# Designing a minibinder against the phosphohistidine phosphatase SixA

The target is the phosphohistidine phosphatase SixA from Idiomarina.

Target sequence: MRLYIMRHGHAVLPLSTQSDEERRLTPEGEQEVVTTATWLAQKAGQLDSCLVSPYIRAQQTATVAMGCVNTNSRNDVRELTPDTDPGKALTAVAAEIEAHNYQQVLLVSHMPLVSYLVHEIDRSKQPPIFPTGGIAVMEFDPQSLRGTFEQLMAAERCVV

Starting binder: NEEAERLIRLVRIMFRQGFSYEEILIELYYMRLSVPTITEEVMREALKEVEELFREEGRRRRRRR

Predicted starting complex, target first:
Amino acid sequence: MRLYIMRHGHAVLPLSTQSDEERRLTPEGEQEVVTTATWLAQKAGQLDSCLVSPYIRAQQTATVAMGCVNTNSRNDVRELTPDTDPGKALTAVAAEIEAHNYQQVLLVSHMPLVSYLVHEIDRSKQPPIFPTGGIAVMEFDPQSLRGTFEQLMAAERCVV
Amino acid sequence: NEEAERLIRLVRIMFRQGFSYEEILIELYYMRLSVPTITEEVMREALKEVEELFREEGRRRRRRR
Repeated sequence: MRLYIMRHGHAVLPLSTQSDEERRLTPEGEQEVVTTATWLAQKAGQLDSCLVSPYIRAQQTATVAMGCVNTNSRNDVRELTPDTDPGKALTAVAAEIEAHNYQQVLLVSHMPLVSYLVHEIDRSKQPPIFPTGGIAVMEFDPQSLRGTFEQLMAAERCVV
Repeated sequence: NEEAERLIRLVRIMFRQGFSYEEILIELYYMRLSVPTITEEVMREALKEVEELFREEGRRRRRRR
């Protein structure tokens, strides 16, 4: 199946009284997501689901992305928070994919977890550094928890 | 410490990809905000690696010129 792994768009720095979980996208972060999600719409056509971290900046990223790429469903996955062990996160994602037999899924999460997930799936590749709004394209087998890292698309590299 | 090793690996990758000193520090700051297991000790190890990489790069550039 096709798994697309996305880092949330650029987010505000926290004010001294705000928690990290409450950080919101900047206008520039929203535009980054529009750019890469428009590219994703051309590449994938339609997604079966968007699996997204409960953090506000990931939720906003998923909302913006789903406005650009047709997506049939959306589910919050607690194991997609930035501090989650990558093996635990991958197991949770694989279970959701298998339960619904999804063929194309967008995953919205955070650095460093997105970098570690790519390496967990394809151990022949070093962990990629995700720019904000960047999308890694994976072939993924949810039964073996393995696959292939094909490319990372960044907003500044999207032409047209 | 496994968290330190993972973070230092990311620092080295960022350096090899041409990230500036400031760009690496900004990424480390964002990770520290979000990941409680990136303790003060883990952060010090990562920052030490950043300093070593840029010091060595400075020496290499001077020798080539």

All structures and binding outcomes here are computed predictions, not measurements.

## Around the target's Asp83 and Tyr116

The first mutant, T37R, changes a binder loop threonine that has no steady contact with the target. In terms of binding, the substitution is predicted to make it superior to the starting design. Arg37 packs against the target's Asp83 and engages it through a salt bridge and backbone hydrogen bonds, probably because its long, positive side chain reaches a carboxylate that threonine cannot. T37R becomes the baseline, the best design so far, on which further mutants are built.

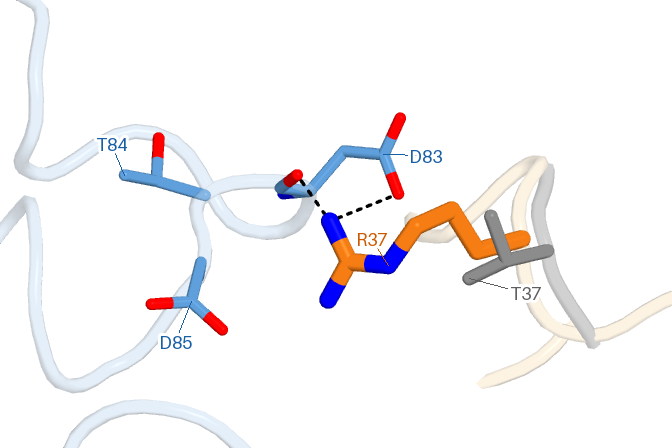
T37R near the target's Asp83, Thr84 and Asp85, with the old side chain in gray, the new one in orange and target residues in blue. The close-ups each come from a single predicted structure, whose polar contacts are dashed; only those that persist from model to model count as bonds in the text.

L10M replaces a leucine in the binder's helix 1 that packs against the target's Tyr116 and Ile129. Of the two designs, the baseline is predicted to be the better binder by far. Met10 keeps these partners and adds Met111 and Pro112, so touching more residues need not help. The site may prefer leucine's particular shape to a longer, more flexible chain.

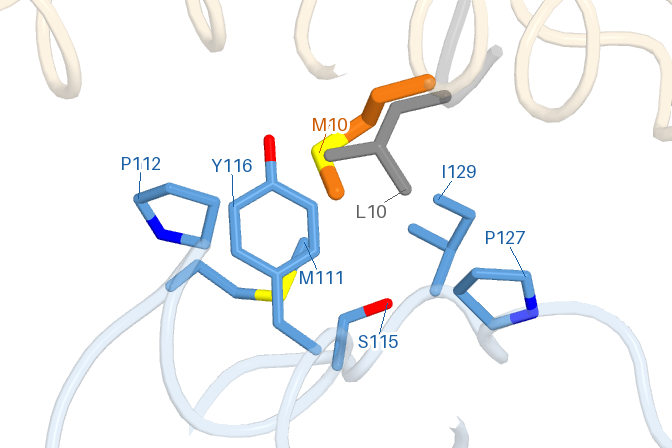
L10M among the target's Met111, Pro112, Tyr116 and Ile129.

E3Y alters a helix 1 glutamate that only grazes the target's Tyr116. Following this substitution, the binder is predicted to bind more strongly. Tyr3 merely brushes the target's Asp83, but the backbone of the binder's Arg6 gains a hydrogen bond to Tyr116, while the binder's Glu2 comes near the like-charged Asp85. The benefit may be indirect, from a better-seated helix or less negative charge beside acidic target residues. E3Y joins T37R in the baseline.

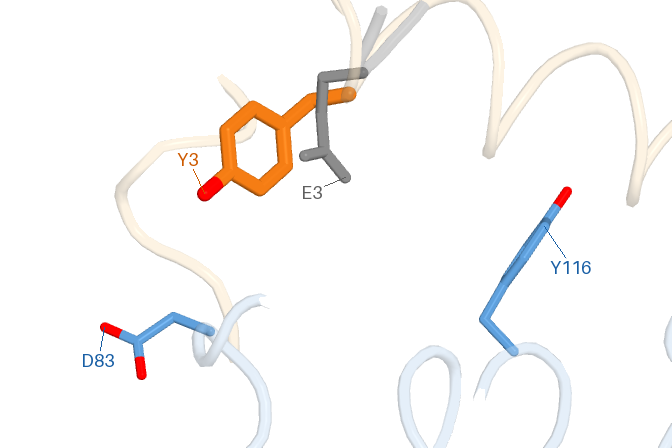
E3Y with the target's Asp83 and Tyr116.

A4L enlarges a helix 1 residue with no lasting target contact. It renders the binder neither more nor less potent in the prediction. Leu4 also stays clear of the target, which likely explains the result, although the binder's Val35 picks up contact with Pro112. Ala4 stays.

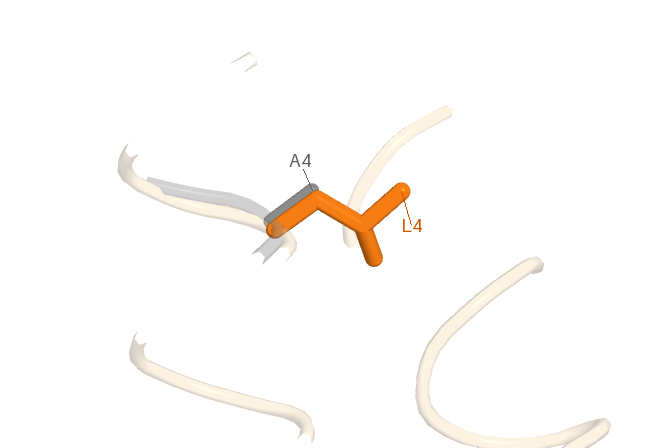
A4L, with no target residue close enough to draw.

V35A trims the binder loop valine that rests on the target's Pro82 and Asp83. For binding, this is predicted to leave the mutant inferior to the baseline. Ala35 touches the same residues, but the neighboring Ser34 loses its hydrogen bond to the target's Asp20. Valine's branched bulk may hold this turn in position, and it is retained.

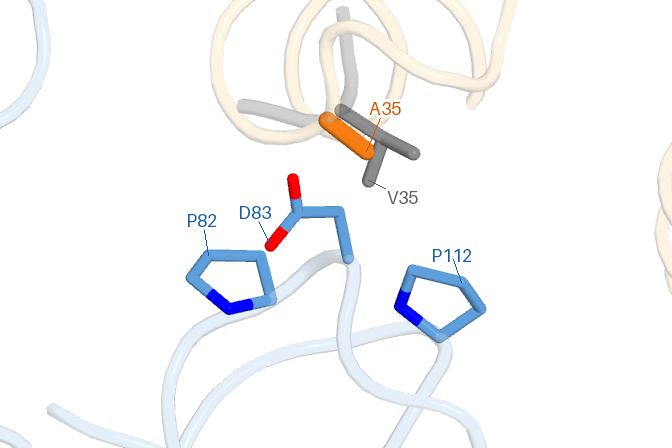
V35A beside the target's Pro82, Asp83 and Pro112.

## The target's His119 and Pro14 flanks

R9N/L33A changes both of the binder's main contacting helices. Arg9 in helix 1 hydrogen-bonds to the target's His119 and packs on Pro127, while Leu33 in helix 2 lies against Pro14. Between mutant and baseline, neither is predicted to be the better binder. Asn9 hydrogen-bonds to Tyr116 instead, Ala33 still meets Pro14, and the binder's Tyr30 and Val35 gain contact with Pro14 and Pro112, respectively. These contacts may offset the losses. The pair is not adopted.

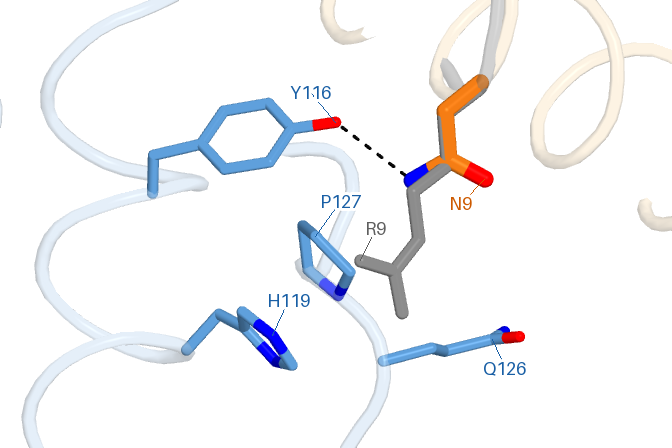
R9N near the target's Tyr116, His119, Gln126 and Pro127.

L33A alone shortens the same leucine at the target's Pro14. After this substitution, the binder is expected to bind about as strongly as before. Ala33 again reaches Pro14, and the binder's Tyr30 joins it there. Leucine's extra bulk therefore seems dispensable, and R9N probably had little effect in the double mutant. The baseline is unchanged.

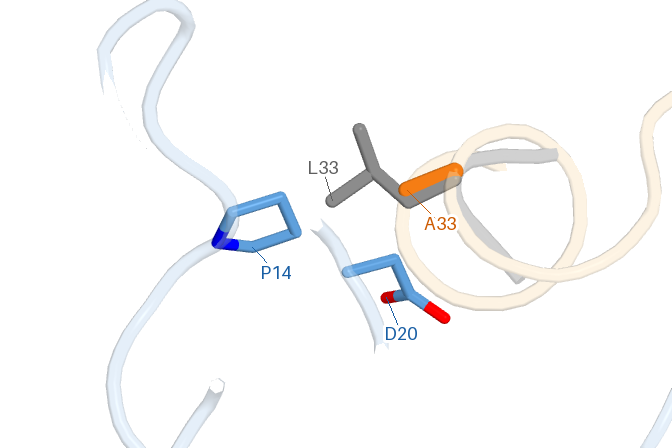
L33A with the target's Pro14 and Asp20.

L10I/S34F swaps the binder's leucine at Tyr116 and Ile129 for its isomer, and replaces a helix 2 serine that hydrogen-bonds to the target's Asp20 and Arg57 and packs on Pro82. Together they render the binder far less potent in the prediction. Ile10 keeps leucine's partners and adds Met111, while Phe34 lies against Arg23 and Arg57 without serine's hydrogen bonds. The binder's Tyr30 gains a bond to the backbone of the target's Ala11, but Arg9 loses its bond to His119. A bulky ring in a polar site and altered branching at position 10 are both plausible causes that this mutant cannot separate. Both are discarded.

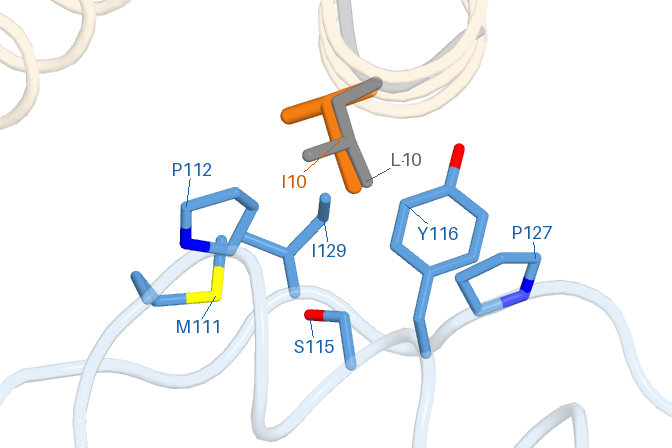
L10I among the target's Met111, Pro112, Tyr116 and Ile129.

Y30F/L33I modifies helix 2, where Tyr30 packs on the target's Leu13 and Arg23, and Leu33 on Pro14. In predicted binding, the mutant is on par with the baseline. Phe30 preserves the ring's contacts, and Ile33 touches Arg23 as well as Pro14. The tyrosine hydroxyl appears to contribute little, and neither substitution is carried forward.

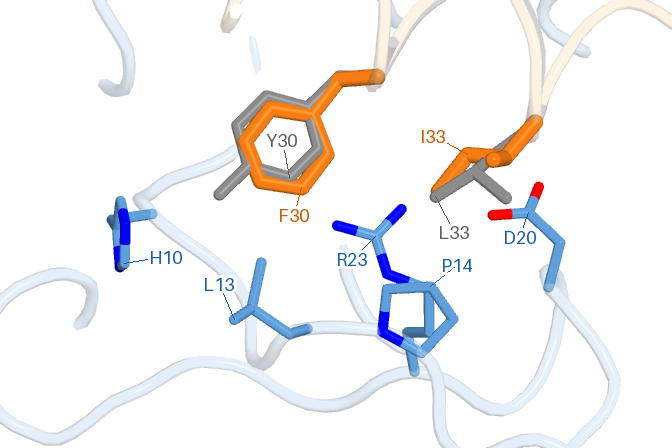
Y30F/L33I beside the target's Leu13, Pro14 and Arg23.

## Helix 1 at the target's Asp85 and Ile129

R6H replaces a binder arginine that, in the current baseline, forms a salt bridge with the target's Asp85, packs on Pro86 and Tyr116, and hydrogen-bonds to Tyr116 through its backbone. Of the two designs, the baseline is the much better predicted binder. His6 keeps only the Tyr116 interactions, probably because it is too short and too rarely charged to pair with Asp85. New packing by the binder's Tyr29 on Leu13 and Val35 on Pro112 does not compensate, and Arg6 stays.

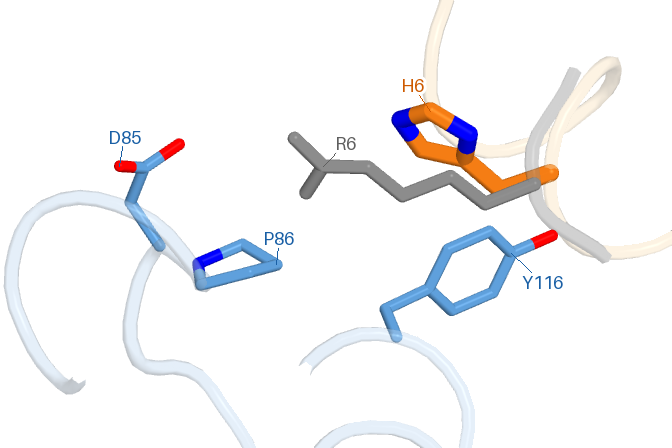
R6H with the target's Asp85, Pro86 and Tyr116.

M14V/Q17R changes the far end of helix 1, where Met14 packs on the target's Ile129 and Gln17 lightly touches Gln126 and Ile129. Following these substitutions, the binder is predicted to bind far more weakly. The mutant cannot be placed on the target with confidence, so there are no reliable contacts to interpret. Valine's shorter reach and poorer fit in a helix could matter, but so could the new arginine. Neither is kept.

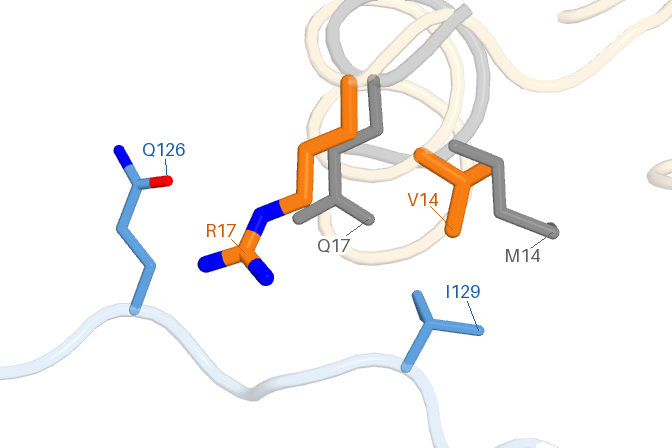
M14V/Q17R near the target's Gln126 and Ile129.

## Helix 2 beside the target's Arg23

L33F puts an aromatic ring in place of the binder's leucine at Pro14. This renders the binder less potent in the prediction. Phe33 touches the target's Pro14, Asp20 and Arg23, and the binder's Tyr29 and Tyr30 also meet Pro14, but Arg6 loses its backbone hydrogen bond to Tyr116. Since alanine and isoleucine are tolerated here, the rigid ring may be nudging the binder out of its preferred position. It is not adopted.

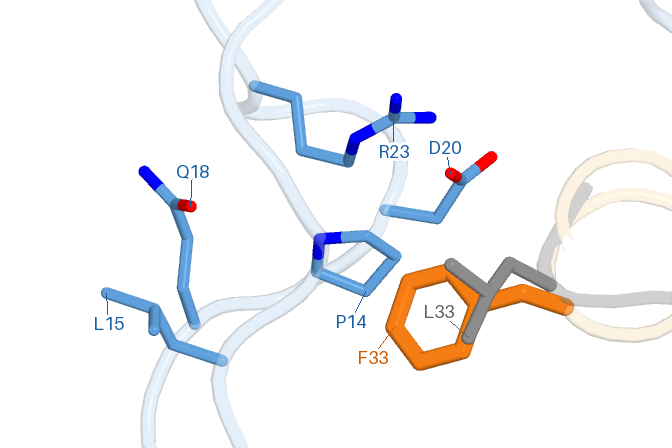
L33F with the target's Pro14, Asp20 and Arg23.

Y30D/L33R introduces charges in place of the binder's tyrosine on Leu13 and Arg23 and its leucine on Pro14. In terms of binding, the pair is predicted to make the mutant superior to the baseline. Asp30 forms salt bridges with the target's Arg7 and Arg23, while Arg33 keeps the Pro14 contact despite sitting near the like-charged Arg23. A carboxylate plausibly suits this basic patch better than a ring does, though neither substitution is tested alone. Both enter the baseline.

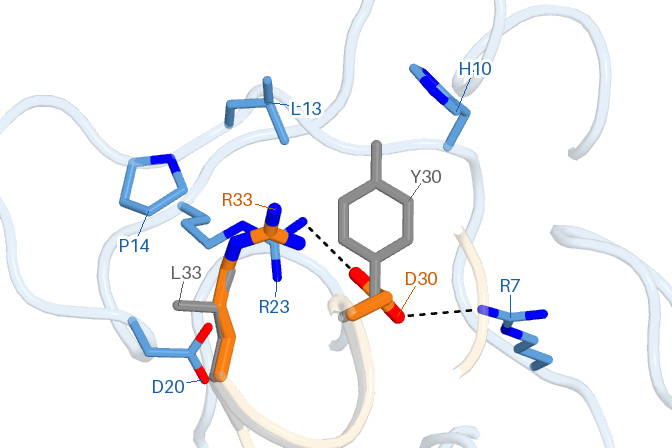
Y30D/L33R among the target's Arg7, Leu13, Pro14 and Arg23.

## The edges of helix 1 and the outlying helix 3

R6Y puts tyrosine in place of the binder arginine that pairs with Asp85 and lies against Pro86 and Tyr116. The better predicted binder is the baseline, by a wide margin. The pose shifts, with Tyr6 hydrogen-bonding to the target's Ser115 and packing along a stretch that includes Met111, Pro112, Tyr116, Pro127 and Ile129. The salt bridge disappears, and the binder's Arg9 loses His119 and Pro127. As with histidine, the likely problem is the missing charge pair, so Arg6 remains.

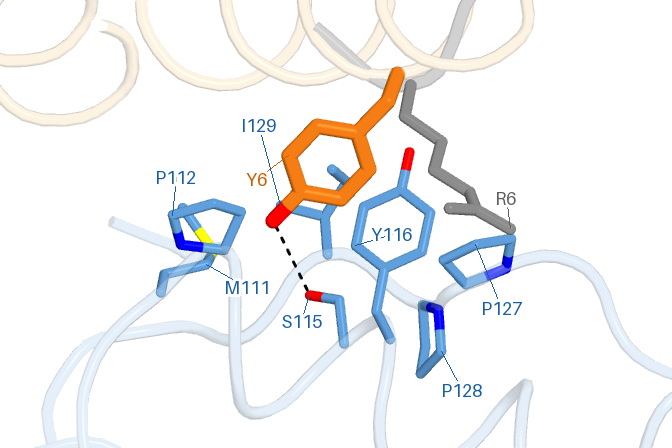
R6Y near the target's Pro112, Ser115, Tyr116 and Ile129, with the old binder laid onto the new pose.

R9N/R62G removes the binder arginine at His119 and Pro127, along with a helix 3 arginine that has no steady target contact. With both substitutions, the binder is expected to bind about as strongly as before. Asn9 again hydrogen-bonds to the target's Tyr116, perhaps making up for the lost contacts, and Gly62 stays off the interface. The baseline stands.

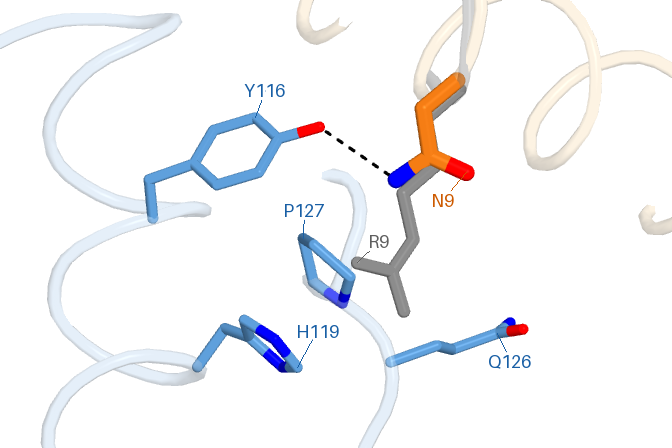
R9N beside the target's Tyr116, His119 and Pro127.

E56R reverses the charge of a helix 3 residue that makes no consistent contact with the target. It leaves the binder's predicted potency about the same. Arg56 finds no partner either, which is the likely reason, although the binder's Leu10 loses a contact with Pro112. Glu56 is retained.

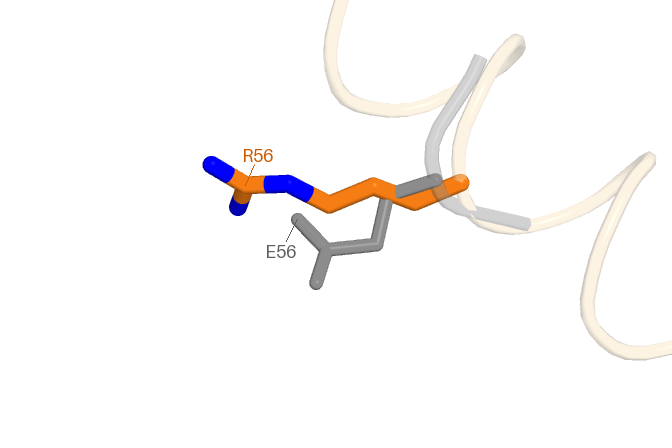
E56R, with no target residue near enough to draw.

R9K keeps the positive charge on the binder residue that bonds to His119 and rests on Pro127. For binding, this mutant is predicted to be on par with the baseline. Lys9 still packs on the target's Pro127 but makes no hydrogen bond to His119, suggesting that this bond is worth little. The substitution is not adopted.

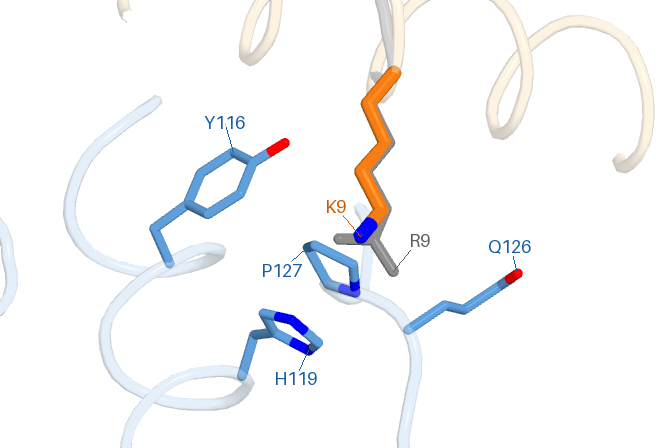
R9K near the target's His119 and Pro127.

## What SixA wants from a binder

The best design carries E3Y/Y30D/L33R/T37R. It has a confidently modelled interface and is predicted to bind far better than the starting design.

Final binder: NEYAERLIRLVRIMFRQGFSYEEILIELYDMRRSVPRITEEVMREALKEVEELFREEGRRRRRRR

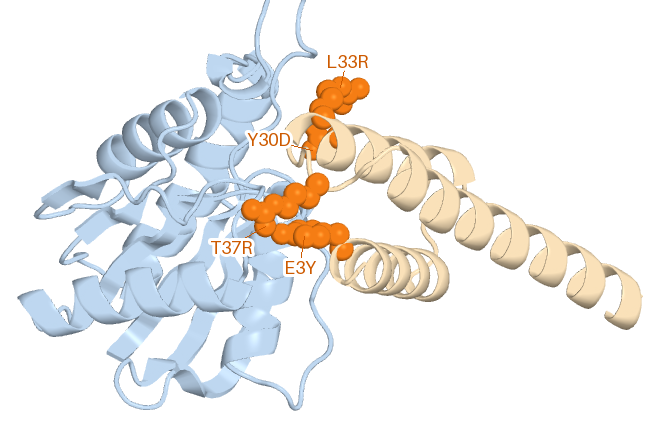
The final complex, with the target in pale blue, the binder in pale orange and side chains that differ from the start as orange spheres.

The predictions favor charges matched to the target: Arg6 for its Asp85, Arg37 for its Asp83, and acidic residues toward its Arg7 and Arg23. Glu27, never varied, pairs with Arg7, while Asp30 reaches both arginines and is favored in combination with Arg33. Tyr3 also helps, apparently indirectly.

Between these charged sites, the predictions favor keeping the binder's nonpolar packing: Leu10 at Tyr116 and Ile129, and Val35 at Pro82 and Asp83. Ile13, Met14 and Phe19 also cover Ile129, Met31 covers Met111 and Pro112, and the small, polar Ser34 bonds to Asp20 and Arg57, though none of these is tested alone.

Binder positions 4, 9, 56 and 62 tolerate the substitutions tried, and position 33 accepts several side chains. The predictions argue against histidine or tyrosine at 6, methionine at 10, phenylalanine at 33, alanine at 35, and the pairs L10I/S34F and M14V/Q17R. On this target, they favor complementary charge and shape over simply adding contacts.